Mutations in an antibody Fv against the DctD response regulatory domain

The target was the response regulatory domain of the C4-dicarboxylate transport transcriptional regulatory protein DctD from Rhizobium meliloti.

Target sequence: SVFLIDDDRDLRKAMQQTLELAGFTVSSFASATEALAGLSADFAGIVISDIRMPGMDGLALFRKILALDPDLPMILVTGHGDIPMAVQAIQDGAYDFIAKPFAADRLVQSARRAE

Starting Fv, numbered sequentially along each chain: VH: EVQLVQSGAEVKKPGESLKISCKGSGYDFTIFEIGWVRQMPGKGLEWMGDILPKTSSTYYSEKFKVQVTISADKSISTAYLQWSSLKASDTAMYYCARPLSLLTIFPGYWGQGTLVTVSS VL: DIVMTQTPLSLSVTPGQPASISCRSSQSLEDSDGNNFLHWYLQKPGQSPQLLIYEASNRAEGVPDRFSGSGSGTDFTLKISRVEAEDVGVYYCMQDSQTPYTFGQGTKVEIK

Predicted complex (target, then binder):
Amino acid sequence: SVFLIDDDRDLRKAMQQTLELAGFTVSSFASATEALAGLSADFAGIVISDIRMPGMDGLALFRKILALDPDLPMILVTGHGDIPMAVQAIQDGAYDFIAKPFAADRLVQSARRAE
Amino acid sequence: EVQLVQSGAEVKKPGESLKISCKGSGYDFTIFEIGWVRQMPGKGLEWMGDILPKTSSTYYSEKFKVQVTISADKSISTAYLQWSSLKASDTAMYYCARPLSLLTIFPGYWGQGTLVTVSS
Amino acid sequence: DIVMTQTPLSLSVTPGQPASISCRSSQSLEDSDGNNFLHWYLQKPGQSPQLLIYEASNRAEGVPDRFSGSGSGTDFTLKISRVEAEDVGVYYCMQDSQTPYTFGQGTKVEIK
């Protein structure tokens, strides 16, 4: 099971489709706030989120997830200028980051390793 | 009842070190960030940074990143703000704060403040 | 950094009269689901700040209904329908959309 967060509607739908074709059950969200409200302490999947988003960004979301379950795998999708934020998140225990632009295989590969 | 209780006022000289504290009670201290906010005399509010006690993950405003250290000891439900060498410009009121809920960032609960006076 | 600009910086109000404080942000505080990351605080003389309004329009617990917030995006307003003596202090808007989180300069409200 995957929680997928990206404010870009087209990219979010493409990533969801890619993951579903690879066999994942995906719940997708336009904002970190809505995704966070839907997570429970016993969620046993993975979280995939863009870093730069209006409102709560992906790093702030990660911090809230650390409070909930520091062992919950989180994969961050980064733009070019977001690498320092991604490195900080990895140092704090995020599972992986994927730089944009990325191939569909890279996304699926990271998600499979995280499950 | 959620409470944040800060250590008492400090009068210091330039060059001295200082560690002030914020003790949280009435909730699970480990899962809520503790933020620090500075208010220089007669001035507004400035967010300095925060810490998640469960993991010690810390974030700093770039303005304060090399000037202070934020830490926590979750075994005694206490967060700290620390200077290695105080300057007169560090004279201010310092507040700790906790988010309103697990779903929010903005302060919902505030400590009473710690006045730090640095003068020769 | 997101700059938060409050107007006016000072208000002197006859008791029982309304007051209005504006807060403008240098970029939108609204997320893709319409949530606004703008909050209002009151700091009464000699006290810590206290939350009044969160997410633009929601009153915090215990806050009287004479306080209301409105606005979205970059333009936000705090209104007090009838100012009372206990409302004296400095009002701050605050954004938590992007780090560093930032406050407006404050609006001092006094009784005439």

All structures and binding changes were computed from a prediction of each variant's interface, and none was measured.

1. Within the binder, VH I51N + VL Q98N did not appreciably alter predicted affinity for the target. VH position 51, in CDR-H2, only grazed target R63 as either isoleucine or asparagine. In CDR-L3, VL Q98 had hydrogen-bonded to the backbone of target M53, whereas the shorter asparagine merely brushed target D57. New contacts from VH Y59 to target D92 and from VL D31 to target P54 may have offset that loss. The starting design remained the incumbent.

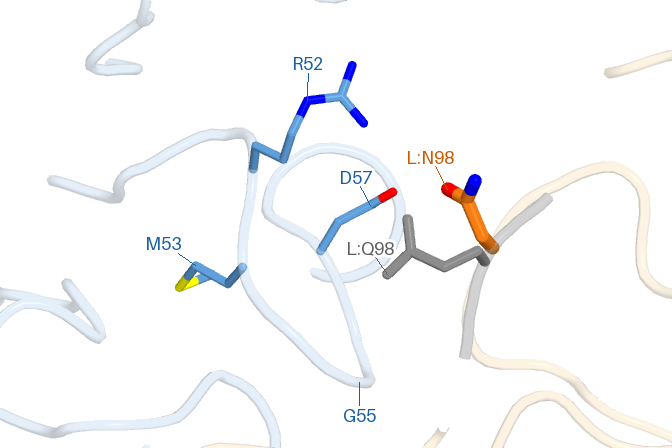
VL Q98N is shown with target R52, M53, G55 and D57, with the old side chain in gray, the new one in orange and the target residues in blue. Throughout, dashed lines are the polar contacts of just the one model drawn; the text follows the consensus of the predictions, so the two can differ.

2. The VH T55V + VL Q98Y form was predicted to grip the target more tightly. In CDR-H2, VH T55 had scarcely reached target L66, while valine, with a methyl in place of the hydroxyl, packed against target L66 and P70. VL Y98 gave up the glutamine's hydrogen bond and only skimmed target M53 and P54. A better match between valine and a nonpolar patch was a plausible cause, although neither mutation was tested alone. Both were carried forward.

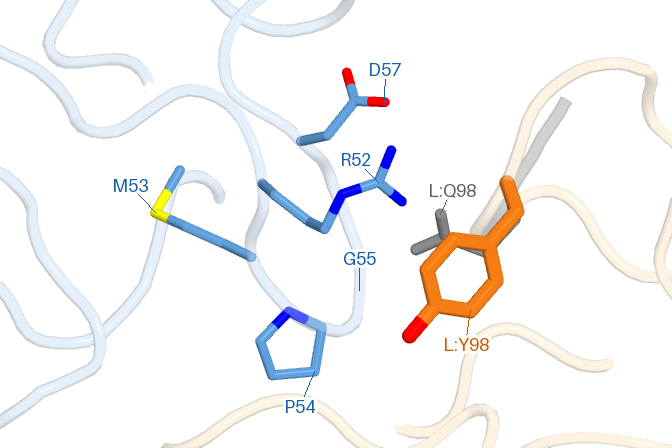
VL Q98Y is shown with target R52, M53, P54, G55 and D57.

3. VH S57I + VH L102F stabilized the modelled complex. In CDR-H2, VH I57 kept the backbone hydrogen bond to target R63 and replaced the serine's other hydrogen bonds, to target R63 and D92, with packing. In CDR-H3, VH L102 had made only glancing contact with target L36 and K64. Phenylalanine lay against target L36, K64, A67 and L68, and its backbone hydrogen-bonded to that lysine. Fuller coverage of this helical surface probably outweighed losses elsewhere, including the bond from VL D33 to target S31. This design became the incumbent.

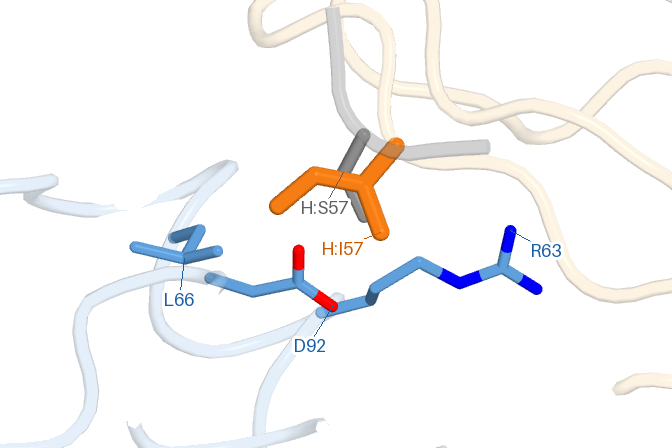
VH S57I is shown with target R63, L66 and D92.

4. Swapping in VL D33E + VL D96T left the Fv a slightly stronger predicted binder. In CDR-L1, the longer VL E33 reached target A30 and packed against it, although its negative charge, like the aspartate's, sat near target E34. VL position 96, in CDR-L3, grazed target G55 before and after. The added packing may account for the small gain, and both mutations were retained.

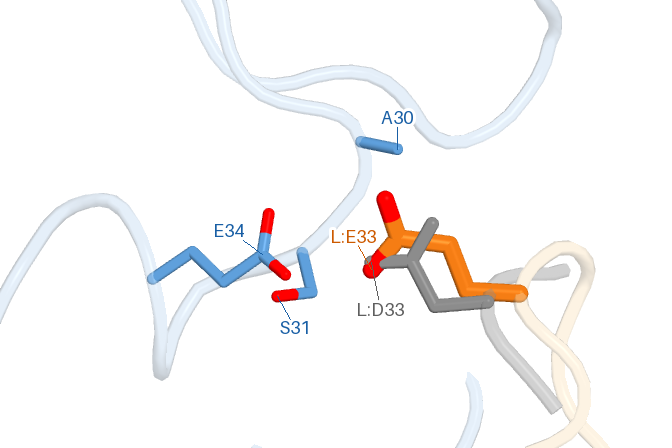
VL D33E is shown with target A30, S31 and E34.

5. In the VH T58S + VL A60D variant, computed binding was about as strong as in the incumbent. VH position 58 stayed at the fringe of target R63, with serine also brushing target Q88. VL position 60, in CDR-L2, had no consistent contact in either form. Both sites seemed too peripheral to matter much, and neither mutation was kept.

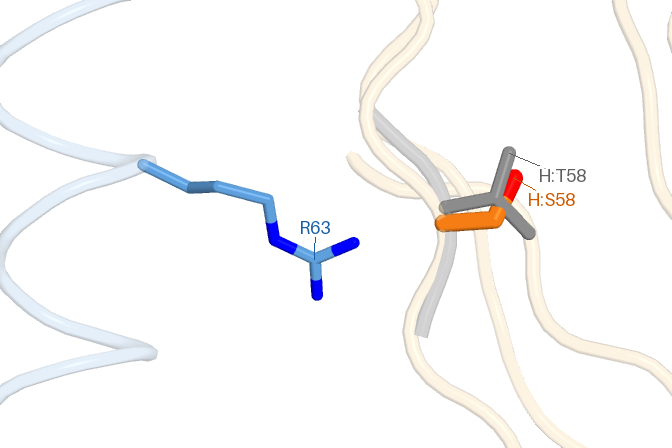
VH T58S is shown with target R63.

6. The VH Y59Q + VL Y98Q change left predicted affinity essentially unaltered. In CDR-H2, VH Q59 still packed against target R63 but lost the tyrosine's packing and hydrogen bond to target L59. VL Y98 rested on target R52, M53 and P54 in the incumbent, and the restored glutamine made no lasting contact. The contacts did not explain why these losses cost so little. The incumbent stood.

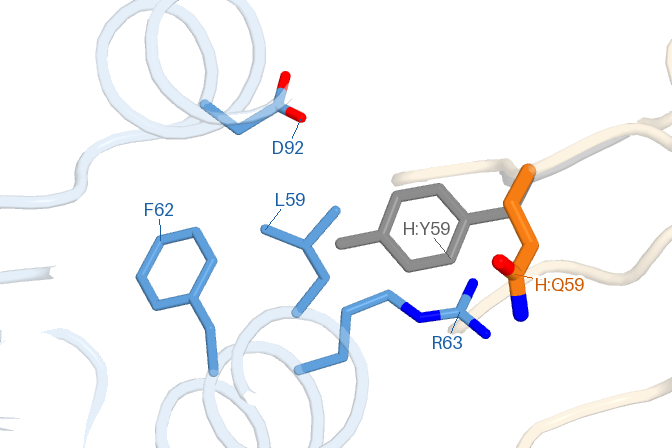
VH Y59Q is shown with target L59, F62, R63 and D92.

7. The VL E33Y + VL T96Q form was expected to hold the target about as tightly as the incumbent. VL Y33 preserved the packing against target A30, removed the like charge near target E34 and hydrogen-bonded to target R12. VL Q96 bonded to the backbone of target G55. These gains may have been cancelled elsewhere, since VH D50 lost its backbone hydrogen bond to target R63 and VH F102 no longer packed against target L68. The pair was not adopted.

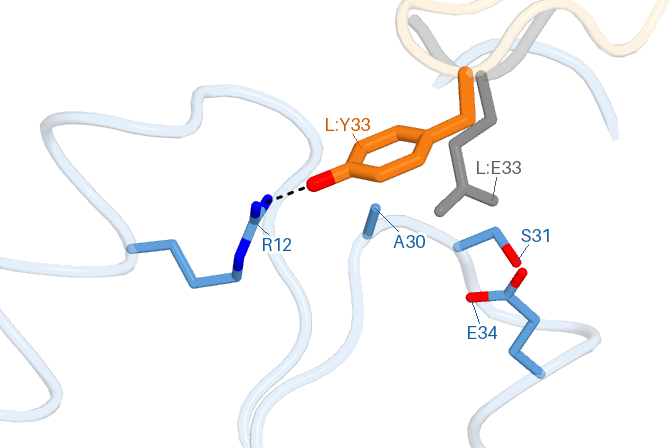
VL E33Y is shown with target R12, A30, S31 and E34.

8. VH K54G + VH T58Q left the stability of the modelled complex roughly unchanged. In CDR-H2, VH K54 had lain across target A67 and P70 and hydrogen-bonded to the alanine's backbone, and glycine did neither. VH Q58 remained marginal to target R63. Among several shifts nearby, a salt bridge from VH E33 to target R63 and packing of VH V55 against target A67 possibly compensated. The incumbent was retained.

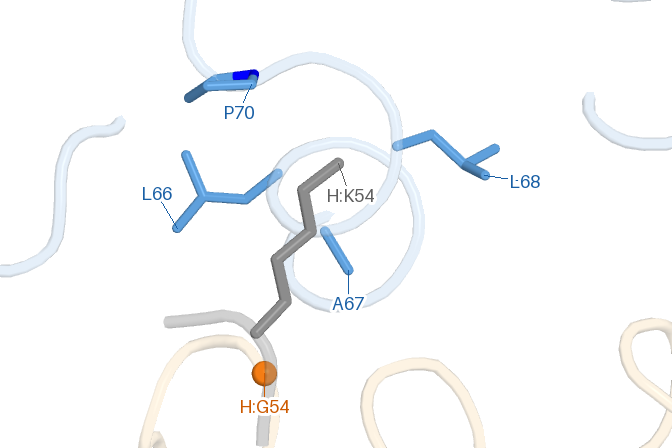
VH K54G is shown with target L66, A67, L68 and P70.

9. Introducing VH F102Y + VL E30L gave an about equally good predicted binder. VH Y102 kept the contact with target L36 and the backbone hydrogen bond to target K64, but stopped packing against target K64, A67 and L68. VL position 30, in CDR-L1, only skimmed target P54 with either side chain. New contacts from VH E33 and VH V55 to target R63, and from VH L52 to target K64, may have made up the difference. Neither mutation went forward.

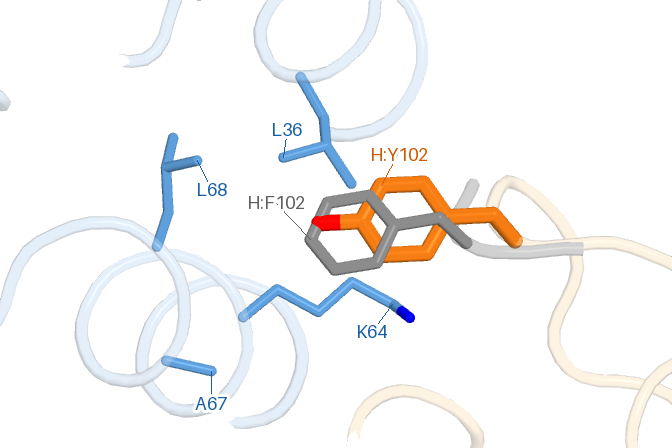
VH F102Y is shown with target L36, K64, A67 and L68.

10. In the VH I57L + VL Y98E variant, predicted binding was weaker than in the incumbent. VH L57 made the same kinds of contact with target R63 and D92 as isoleucine, while VL E98 lost the tyrosine's hold on target R52, M53 and P54. Hydrogen bonds from the VH D50 backbone to target R63 and from VH Y59 to target L59 also disappeared. Leucine's different branching may have unsettled CDR-H2, but its effect could not be separated from that of the glutamate. The design was set aside.

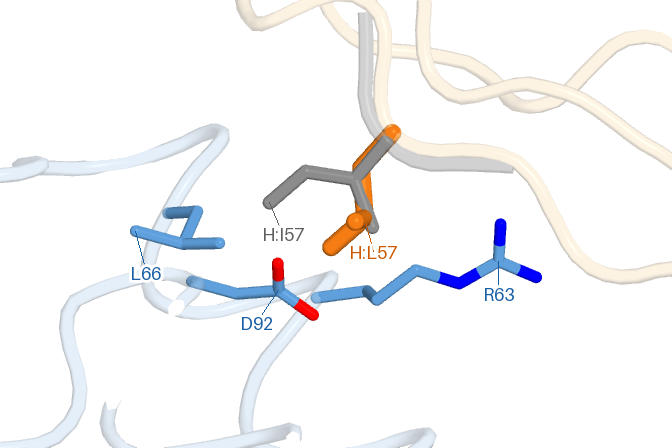
VH I57L is shown with target R63, L66 and D92.

11. The VL T96D + VL Y98E change made little difference to computed affinity. VL D96, like threonine, grazed target G55, and VL E98 again made no stable contact. The VH D50 and VH Y59 hydrogen bonds lost in design 10 were lost here too, so they were unlikely to explain that decline alone. The comparison pointed toward VH I57L, although the added mutation at VL position 96 kept this an inference. The incumbent was unchanged.

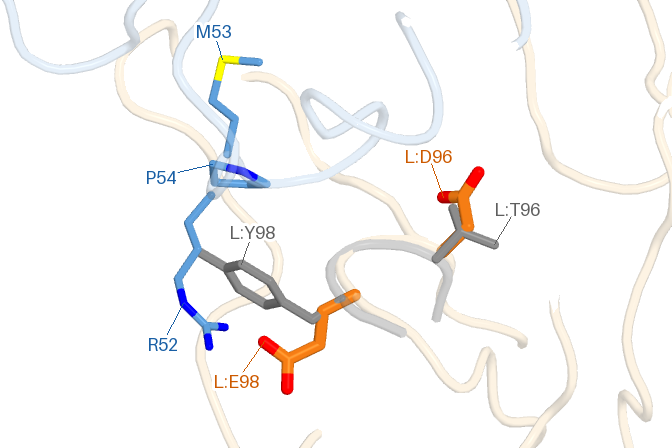
VL T96D + VL Y98E is shown with target R52, M53 and P54.

12. The VH L100R + VH F102I form was predicted to grip the target about as tightly as the incumbent. VH position 100, in CDR-H3, had no persistent contact as leucine or arginine. VH I102 retained the backbone hydrogen bond to target K64 but none of the ring's packing. A new backbone hydrogen bond from VH L103 to target T33 and a salt bridge from VH E33 to target R63 perhaps cushioned the loss. The mutations were not kept.

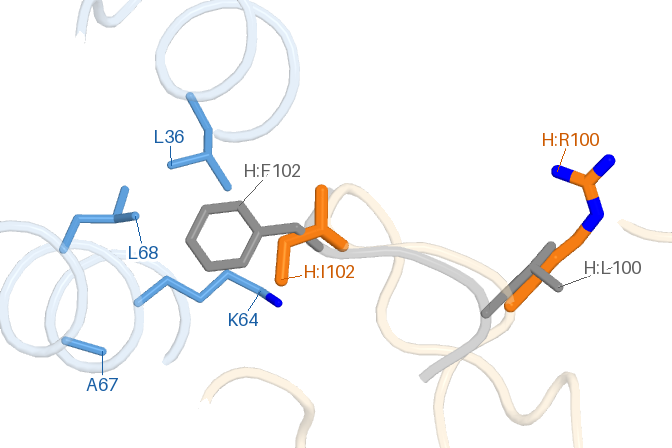
VH L100R + VH F102I is shown with target L36, K64, A67 and L68.

13. VH I31R + VH I57K destabilized the modelled complex. In CDR-H1, VH I31 had packed against target A67, whereas arginine only brushed target L68. VH K57 kept the isoleucine's contacts and added a salt bridge to target D92, but VH L52 lost its packing against target A67. Two added positive charges may have been unfavorable on a surface bearing target R63 and K64, and one salt bridge need not repay the cost of desolvating them. The incumbent stayed in place.

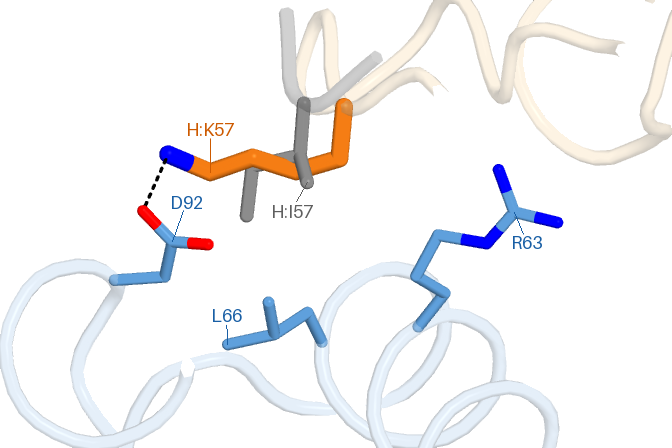
VH I57K is shown with target R63, L66 and D92.

14. Swapping in VH F102I + VL E33N left the Fv a weaker predicted binder. VH I102 again kept only the backbone hydrogen bond to target K64. VL N33 replaced the like-charge pairing with a hydrogen bond to target E34, but gave up the packing against target A30. Because VH F102I had been tolerated in design 12, the decline may have come from the asparagine or from losing packing at both sites together. Neither mutation was adopted.

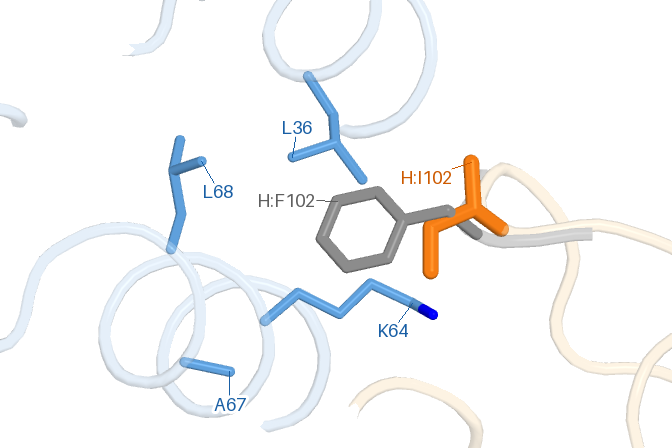
VH F102I is shown with target L36, K64, A67 and L68.

Design 4 was the best overall. It carried VH T55V + VH S57I + VH L102F + VL D33E + VL D96T + VL Q98Y, had a confidently modelled interface and was predicted to bind far better than the starting Fv.

Final sequence: VH: EVQLVQSGAEVKKPGESLKISCKGSGYDFTIFEIGWVRQMPGKGLEWMGDILPKVSITYYSEKFKVQVTISADKSISTAYLQWSSLKASDTAMYYCARPLSFLTIFPGYWGQGTLVTVSS VL: DIVMTQTPLSLSVTPGQPASISCRSSQSLEDSEGNNFLHWYLQKPGQSPQLLIYEASNRAEGVPDRFSGSGSGTDFTLKISRVEAEDVGVYYCMQTSYTPYTFGQGTKVEIK

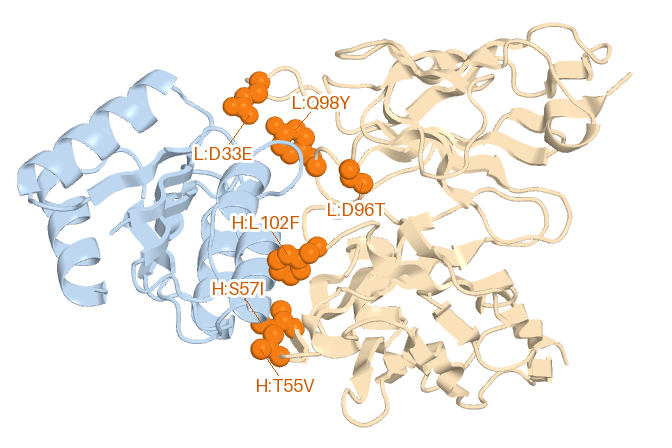
The final complex is shown with the target in pale blue, the binder in pale orange and the side chains that differ from the start as orange spheres.

Overall, the predictions favored a binder that paired acidic residues with the basic side chains on the target helix and surrounded them with nonpolar packing. VH D50 and VH E33, neither of which was varied, formed salt bridges to target R63 and K64, respectively. Around them, the favored design placed valine at VH 55 against target L66, isoleucine at VH 57 against target R63 and D92, and phenylalanine at VH 102 across target L36, K64, A67 and L68. The hydrophobic VH I31, L52, L103 and I105 completed that surface.

VL covered the neighboring target loops, where the predictions leaned toward a side chain at VL 33 long enough to reach target A30, such as glutamate or tyrosine. VH 54, 58 and 59 and VL 96 and 98 each tolerated substitution in at least one pairing, as did VH 102. The predictions disfavored positive charges at VH 31 and 57 together, leucine at VH 57 with glutamate at VL 98, and simultaneous loss of packing at VH 102 and VL 33. An extra hydrogen bond or salt bridge did not reliably improve predicted binding. Since all mutations were made in pairs, the preference at any single position remained an inference.